Designing a helical minibinder against a phasin

Our target is a phasin family protein from Alphaproteobacteria, or possibly one domain of it. The site is a long helical surface, rich in methionines and aromatic rings, with polar residues among them.

The target sequence: MIKSFEDFQIVGKDNFDASVASVTAMTKGFQTMAAEMADYSRKALEESTKAVETVMAAKSVDKAVEAQQTFAKQAYEGYLGEMNKLGEIYLNAAKEAYKPFEAQLAQFNGKVAGK

The starting binder, 68 residues long: SKFKKKFAINRVRTNFHLPFELFVDVILQMAKSPGNPEIEAAGEAAVEEVEEIFEELMEEFEEKILSD

Predicted starting complex, target first:
Amino acid sequence: MIKSFEDFQIVGKDNFDASVASVTAMTKGFQTMAAEMADYSRKALEESTKAVETVMAAKSVDKAVEAQQTFAKQAYEGYLGEMNKLGEIYLNAAKEAYKPFEAQLAQFNGKVAGK
Amino acid sequence: SKFKKKFAINRVRTNFHLPFELFVDVILQMAKSPGNPEIEAAGEAAVEEVEEIFEELMEEFEEKILSD
Repeated sequence: MIKSFEDFQIVGKDNFDASVASVTAMTKGFQTMAAEMADYSRKALEESTKAVETVMAAKSVDKAVEAQQTFAKQAYEGYLGEMNKLGEIYLNAAKEAYKPFEAQLAQFNGKVAGK
Repeated sequence: SKFKKKFAINRVRTNFHLPFELFVDVILQMAKSPGNPEIEAAGEAAVEEVEEIFEELMEEFEEKILSD
């Protein structure tokens, strides 16, 4: 419990510091997601180039359709995998963003328990 | 031919359009969820960066296909 003006000032500063650290963690998380999306986009466009070349080289309509369907399935599975990766990056960033508040809460609970 | 290559490029652009917009929307929603304007701004900056990178990658892809 806050019991004095000095306790209020300490809690206010600690809350500000935790907020700054939390923003930093989330910002880093979003930067990691951006880098992952860029890497995914580069790889996906490389695979698309190969798929275009395969379809254009196909000797029959049946082979061209088969190549396109195989690419579409693989592209969809890659998309789902990327959604998973982005979700994991977000969850890790949220965990890191919560850590400063968790430490502040533990300190507050220790003060209460010690009283 | 060049027409076949342009049709292929347009097909690829269309296939990436929806997933890319979905990724952007997810990031923006995640950035808004905590209710912190600084976190929201960080998400918006990341989206802007990814949009610029994607445009550059698409241009590079088009040049590669058209030159070959």

The binder lays two helices along this site. From the first, Phe23 reaches the target's Met37, Tyr40 and Tyr79, while the second runs from the target's Val23 past Phe30 to Thr49. Every structure and every statement about binding here comes from computation, not experiment. We compare each variant with the best design so far, the reference.

We begin in the first helix with F20M+V24M, which is predicted to improve binding. The binder's Phe20 only grazes the target's Met37, whereas Met20 settles against both Met37 and Tyr40, and binder Met24 adds a light touch on Met37. A flexible chain may fit here better than a rigid ring, though we cannot separate the substitutions. Both enter the reference.

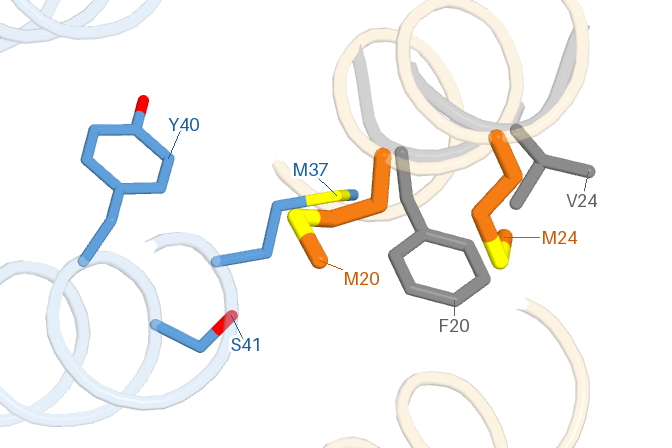
F20M+V24M beside target Met37, Tyr40 and Ser41, with old side chains gray, new ones orange and target residues blue. Here and below, any dashes link polar atoms that lie close in one sampled model; some don't hold up in repeat predictions, and the text doesn't count them.

With I39V, in the second helix, predicted affinity holds steady. Valine meets the target's Val23, Met26 and Phe30 just as isoleucine does, so the extra carbon seems dispensable. The reference keeps isoleucine.

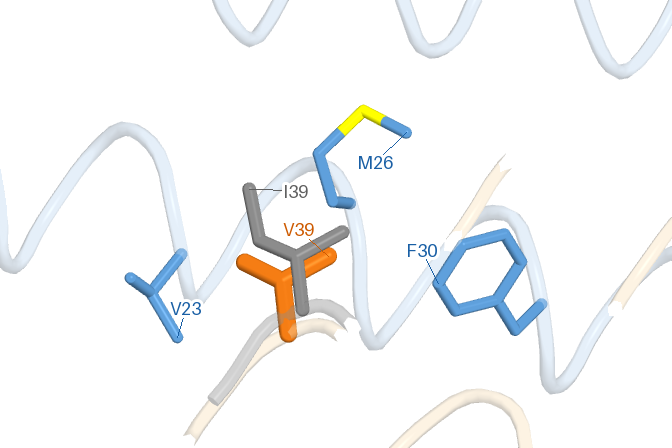
I39V beside target Val23, Met26 and Phe30.

P19Q ranks higher and becomes the reference. Like proline, glutamine rests on the target's Tyr79, but it also forms a hydrogen bond to Tyr40. That bond may help, as may removing a proline from within the first helix.

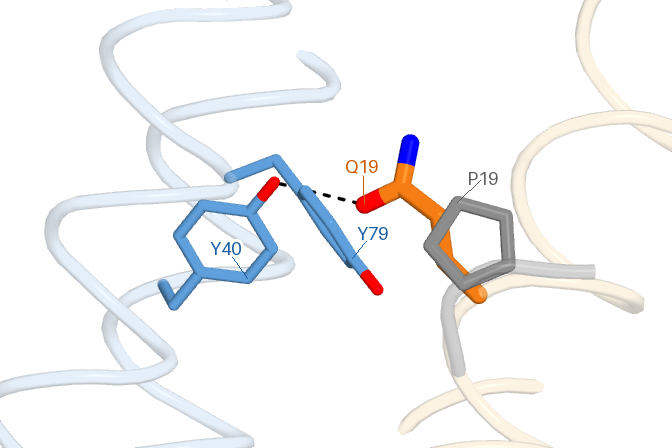
P19Q with target Tyr40 and Tyr79.

Two turns along, I27V ranks about level and is set aside. Valine keeps isoleucine's contacts with the target's Phe30 and Met33, while binder Val26 and Met30 pick up target Met83 and Met33, respectively. Either branched side chain appears adequate.

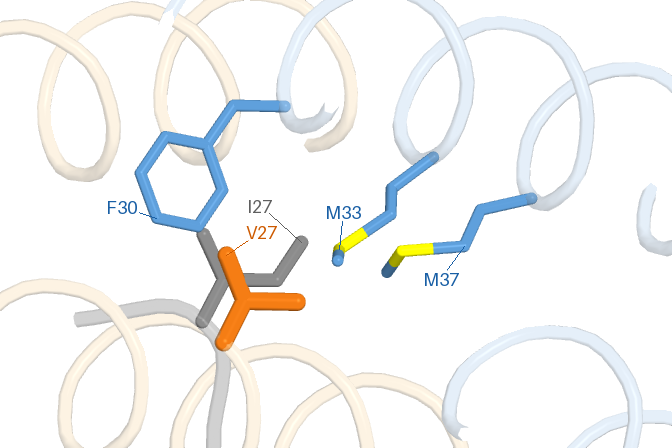
I27V near target Phe30, Met33 and Met37.

Predicted affinity falls with K4G+F61Y, and the reference stands. Glycine gives up the contact of Lys4 with the target's Met56, and binder Lys5 and Ile65 lose target Met56 and Val52, respectively. Tyr61 still lies against the target's Leu45, Ser48 and Thr49. The cost could come from lost packing, from glycine loosening the helix, or from the added hydroxyl.

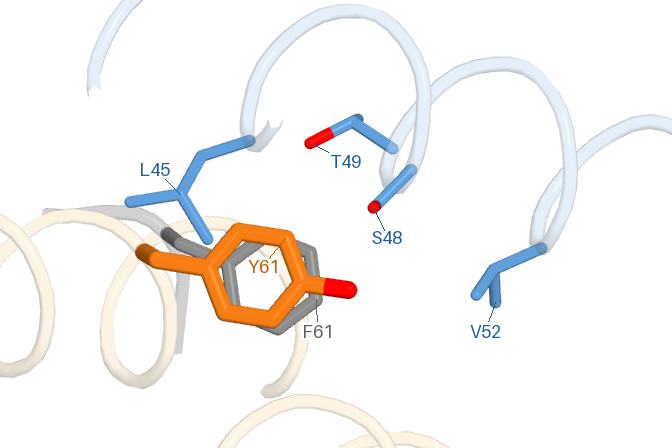
F61Y beside target Leu45, Ser48, Thr49 and Val52.

G43Y+F61K+K64Q ranks far lower. In the reference, Gly43 skims the target's Phe30, Phe61 covers the patch around Leu45, and Lys64 leans on Thr49. The variant cannot be placed reliably, so its contacts are unknown. Crowding at position 43 and a charge replacing the ring at 61 are both plausible causes.

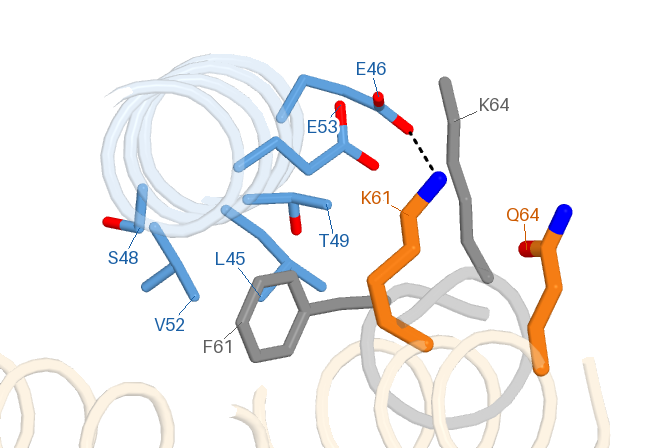
F61K+K64Q near target Leu45, Ser48, Thr49 and Val52.

A46W+L57Y is predicted to impair binding severely. The binder's Ala46 normally sits against target Phe30, and its Leu57 against Ser41 and Arg42. Again no trustworthy arrangement emerges, and we can only suspect that one or both rings are too bulky for this face of the helix. We keep the reference.

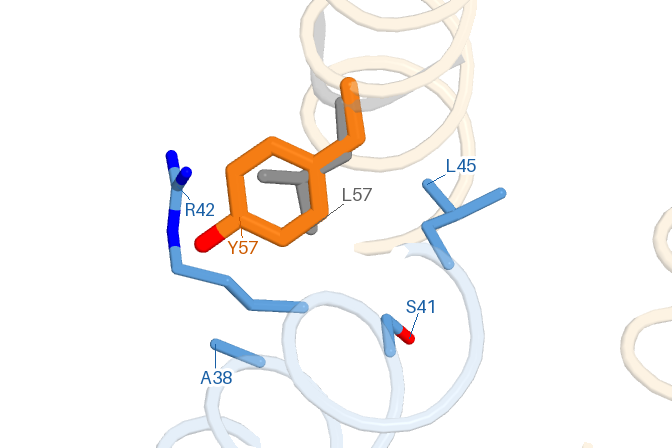
L57Y with target Ala38, Ser41, Arg42 and Leu45.

For F23N+F61Y, predicted affinity decreases sharply. The binder's Phe23 spans the target's Met37, Tyr40, Tyr79, Glu82, Met83 and Leu86, but asparagine retains only Met37. Binder Tyr61 holds only target Leu45, and nearby Lys64 and Ile65 lose contacts too. A small polar amide probably suits the greasy pocket poorly, although F61Y may share the blame. Neither is kept.

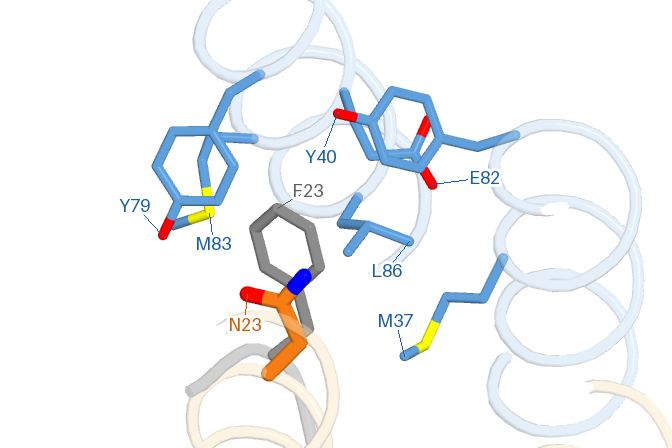
F23N among target Met37, Tyr40, Tyr79, Glu82, Met83 and Leu86.

I39V+V50A+F61Y also ranks far lower and is dropped. Position 39 keeps its partners, but Ala50 reaches only the target's Ala34, where valine also reaches Met37. Tyr61 loses target Ser48, and binder Lys64 and Ile65 leave target Thr49. Since I39V alone is neutral, suspicion falls on the other two substitutions.

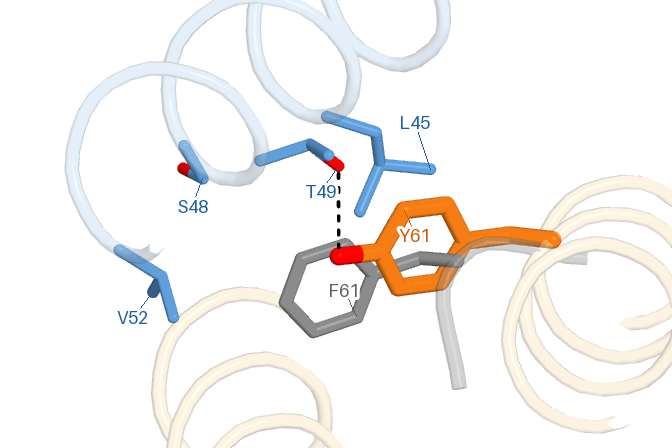
F61Y near target Leu45, Ser48, Thr49 and Val52.

I27F+E38D+I39Y is predicted to impair binding, so the reference holds. The binder's Phe27 trades target Phe30 for Met37, and its Tyr39 also leaves Phe30 while gaining a hydrogen bond to Ser22. Asp38 stays on the target's Val23, and some distant contacts disappear. Perhaps the new polar bond cannot repay the packing lost around Phe30.

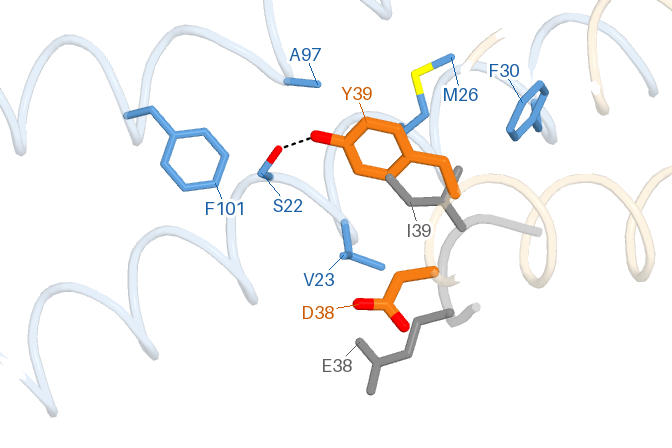
E38D+I39Y beside target Ser22, Val23, Met26 and Phe30.

With F23V+I27V+I53V, predicted affinity rises, giving us a new reference. The binder's Val23 keeps all of phenylalanine's partners except Leu86, its Val27 adds target Met37, and its Val53 stays on Ala38. Elsewhere, binder Met20 gains target Ser41, Val12 gains Val52, and Ala8 shifts from Val52 to Met56, while Gln19 loses its hydrogen bond. Smaller hydrophobic side chains may let the helices settle differently. I27V alone was neutral, but no single substitution can claim the gain.

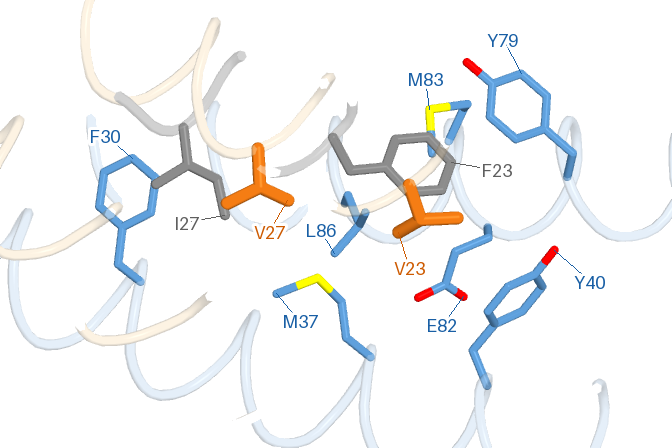
F23V+I27V among target Phe30, Met37, Tyr40, Tyr79 and Met83.

K4E+A8L+E38Y leaves predicted affinity essentially unchanged and is not adopted. Glu4 touches the target's Met56 as lysine does, and Leu8 extends from Met56 to Val52 and Glu53. Tyr38 has a fainter contact with the target's Val23 than glutamate has. These ends of the interface may be tolerant, or the effects may cancel.

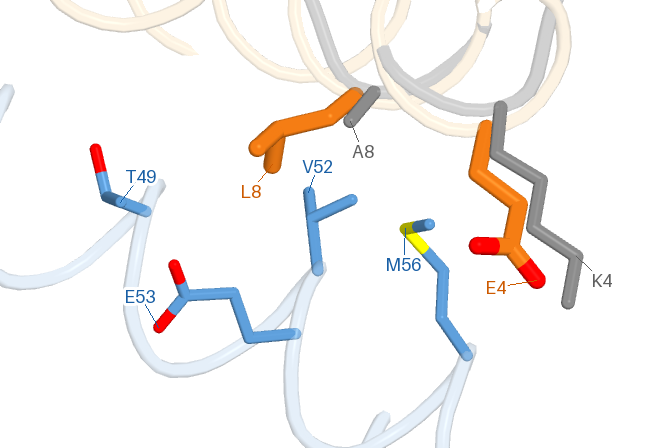
K4E+A8L near target Thr49, Val52, Glu53 and Met56.

Predicted affinity falls steeply with A42V+G43E. In the reference, which we retain, Ala42 nestles against the target's Thr27 and Phe30, and Gly43 brushes that same ring. The variant yields no dependable complex, but a reasonable inference is that this close approach leaves little room for bulk or charge.

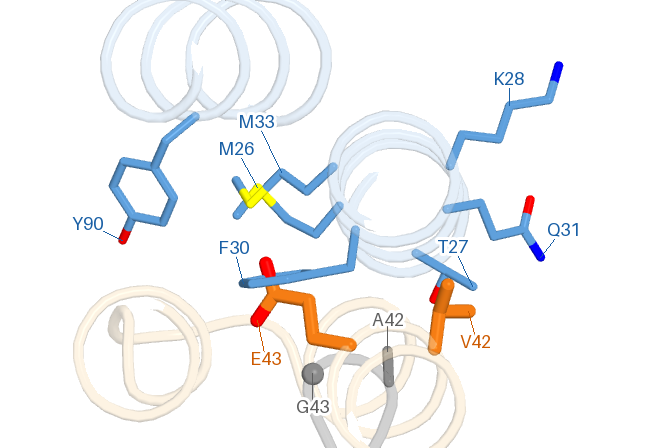
A42V+G43E, laid onto the reference's pose, near target Thr27, Phe30 and Gln31.

V23L ranks about the same, and valine stays. Leucine gains the target's Leu86 but gives up Met37. Binder Gln19 recovers its hydrogen bond to Tyr40, while Met20 loses target Ser41. The pocket seems to accept either aliphatic side chain, with one set of contacts traded for another.

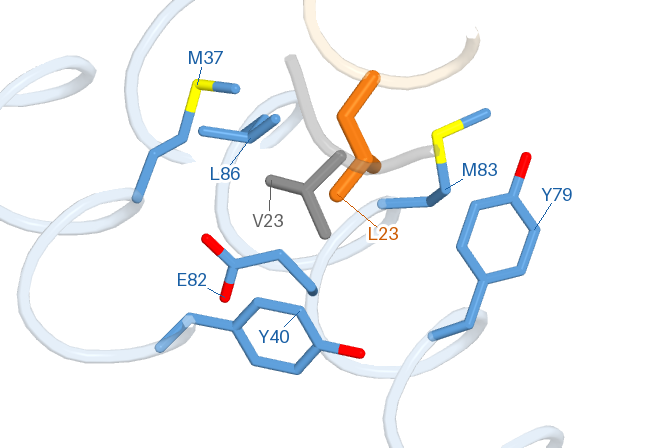
V23L among target Met37, Tyr40, Tyr79, Met83 and Leu86.

E38I makes no real difference to predicted affinity. Isoleucine touches the target's Val23 as glutamate does, and binder Ala42 slips off target Phe30. A greasier side chain apparently earns nothing at this edge, so glutamate remains.

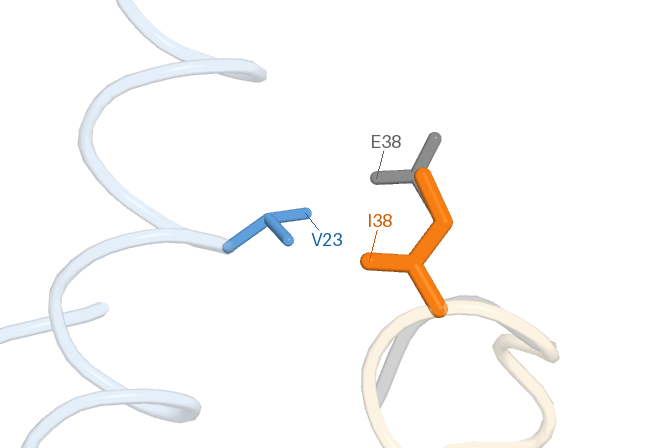
E38I beside target Val23.

F16H+L22K ranks alongside the reference without replacing it. His16 preserves the ring's contacts with the target's Ser41, Ala44 and Leu45, and hydrogen bonds to the side chain and backbone of Ser41. Lys22 only skims target Tyr79, where leucine rests firmly. The new bonds may be offset by that loss, or by the cost of burying polar atoms.

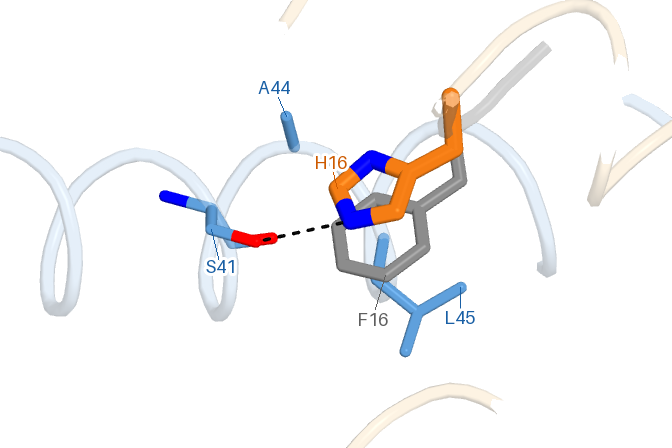
F16H with target Ser41, Ala44 and Leu45.

The best design overall therefore carries P19Q+F20M+F23V+V24M+I27V+I53V. It ranks far higher than the start, and its interface is predicted with confidence.

Its sequence: SKFKKKFAINRVRTNFHLQMELVMDVVLQMAKSPGNPEIEAAGEAAVEEVEEVFEELMEEFEEKILSD

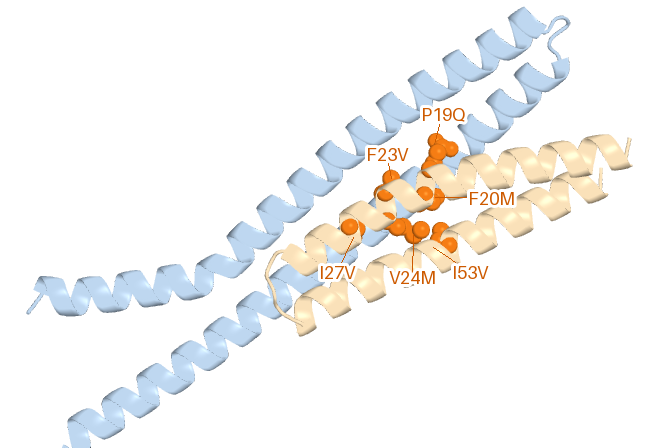
The whole final complex, with the target pale blue, the binder pale orange and side chains that differ from the start as orange spheres.

So what does this target want? Along the binder's first helix, the predictions favor moderately sized hydrophobic side chains facing the target's Phe30, Met37, Tyr40 and Met83: methionines at 20 and 24, tested only together, valine or leucine at 23, and valine at 27. Glutamine is preferred to proline at 19, although the best design lacks its hydrogen bond. The final model also has binder Met30 against target Phe30 and Tyr90, a ring at 16 against Leu45, and Asn15 hydrogen bonded to Ser48.

Along the second helix, the predictions favor keeping Ala42, Gly43 and Ala46 small where they pass the target's Phe30, with isoleucine or valine at 39 and hydrophobic Val50, Val53, Leu57 and Phe61 beyond. They disfavor variants that crowd this face, make position 23 or 61 more polar, or put aromatic rings at 27 and 39, though each warning rests on combined substitutions. At the edges, around binder positions 8 and 38, added hydrophobic bulk brings no predicted gain.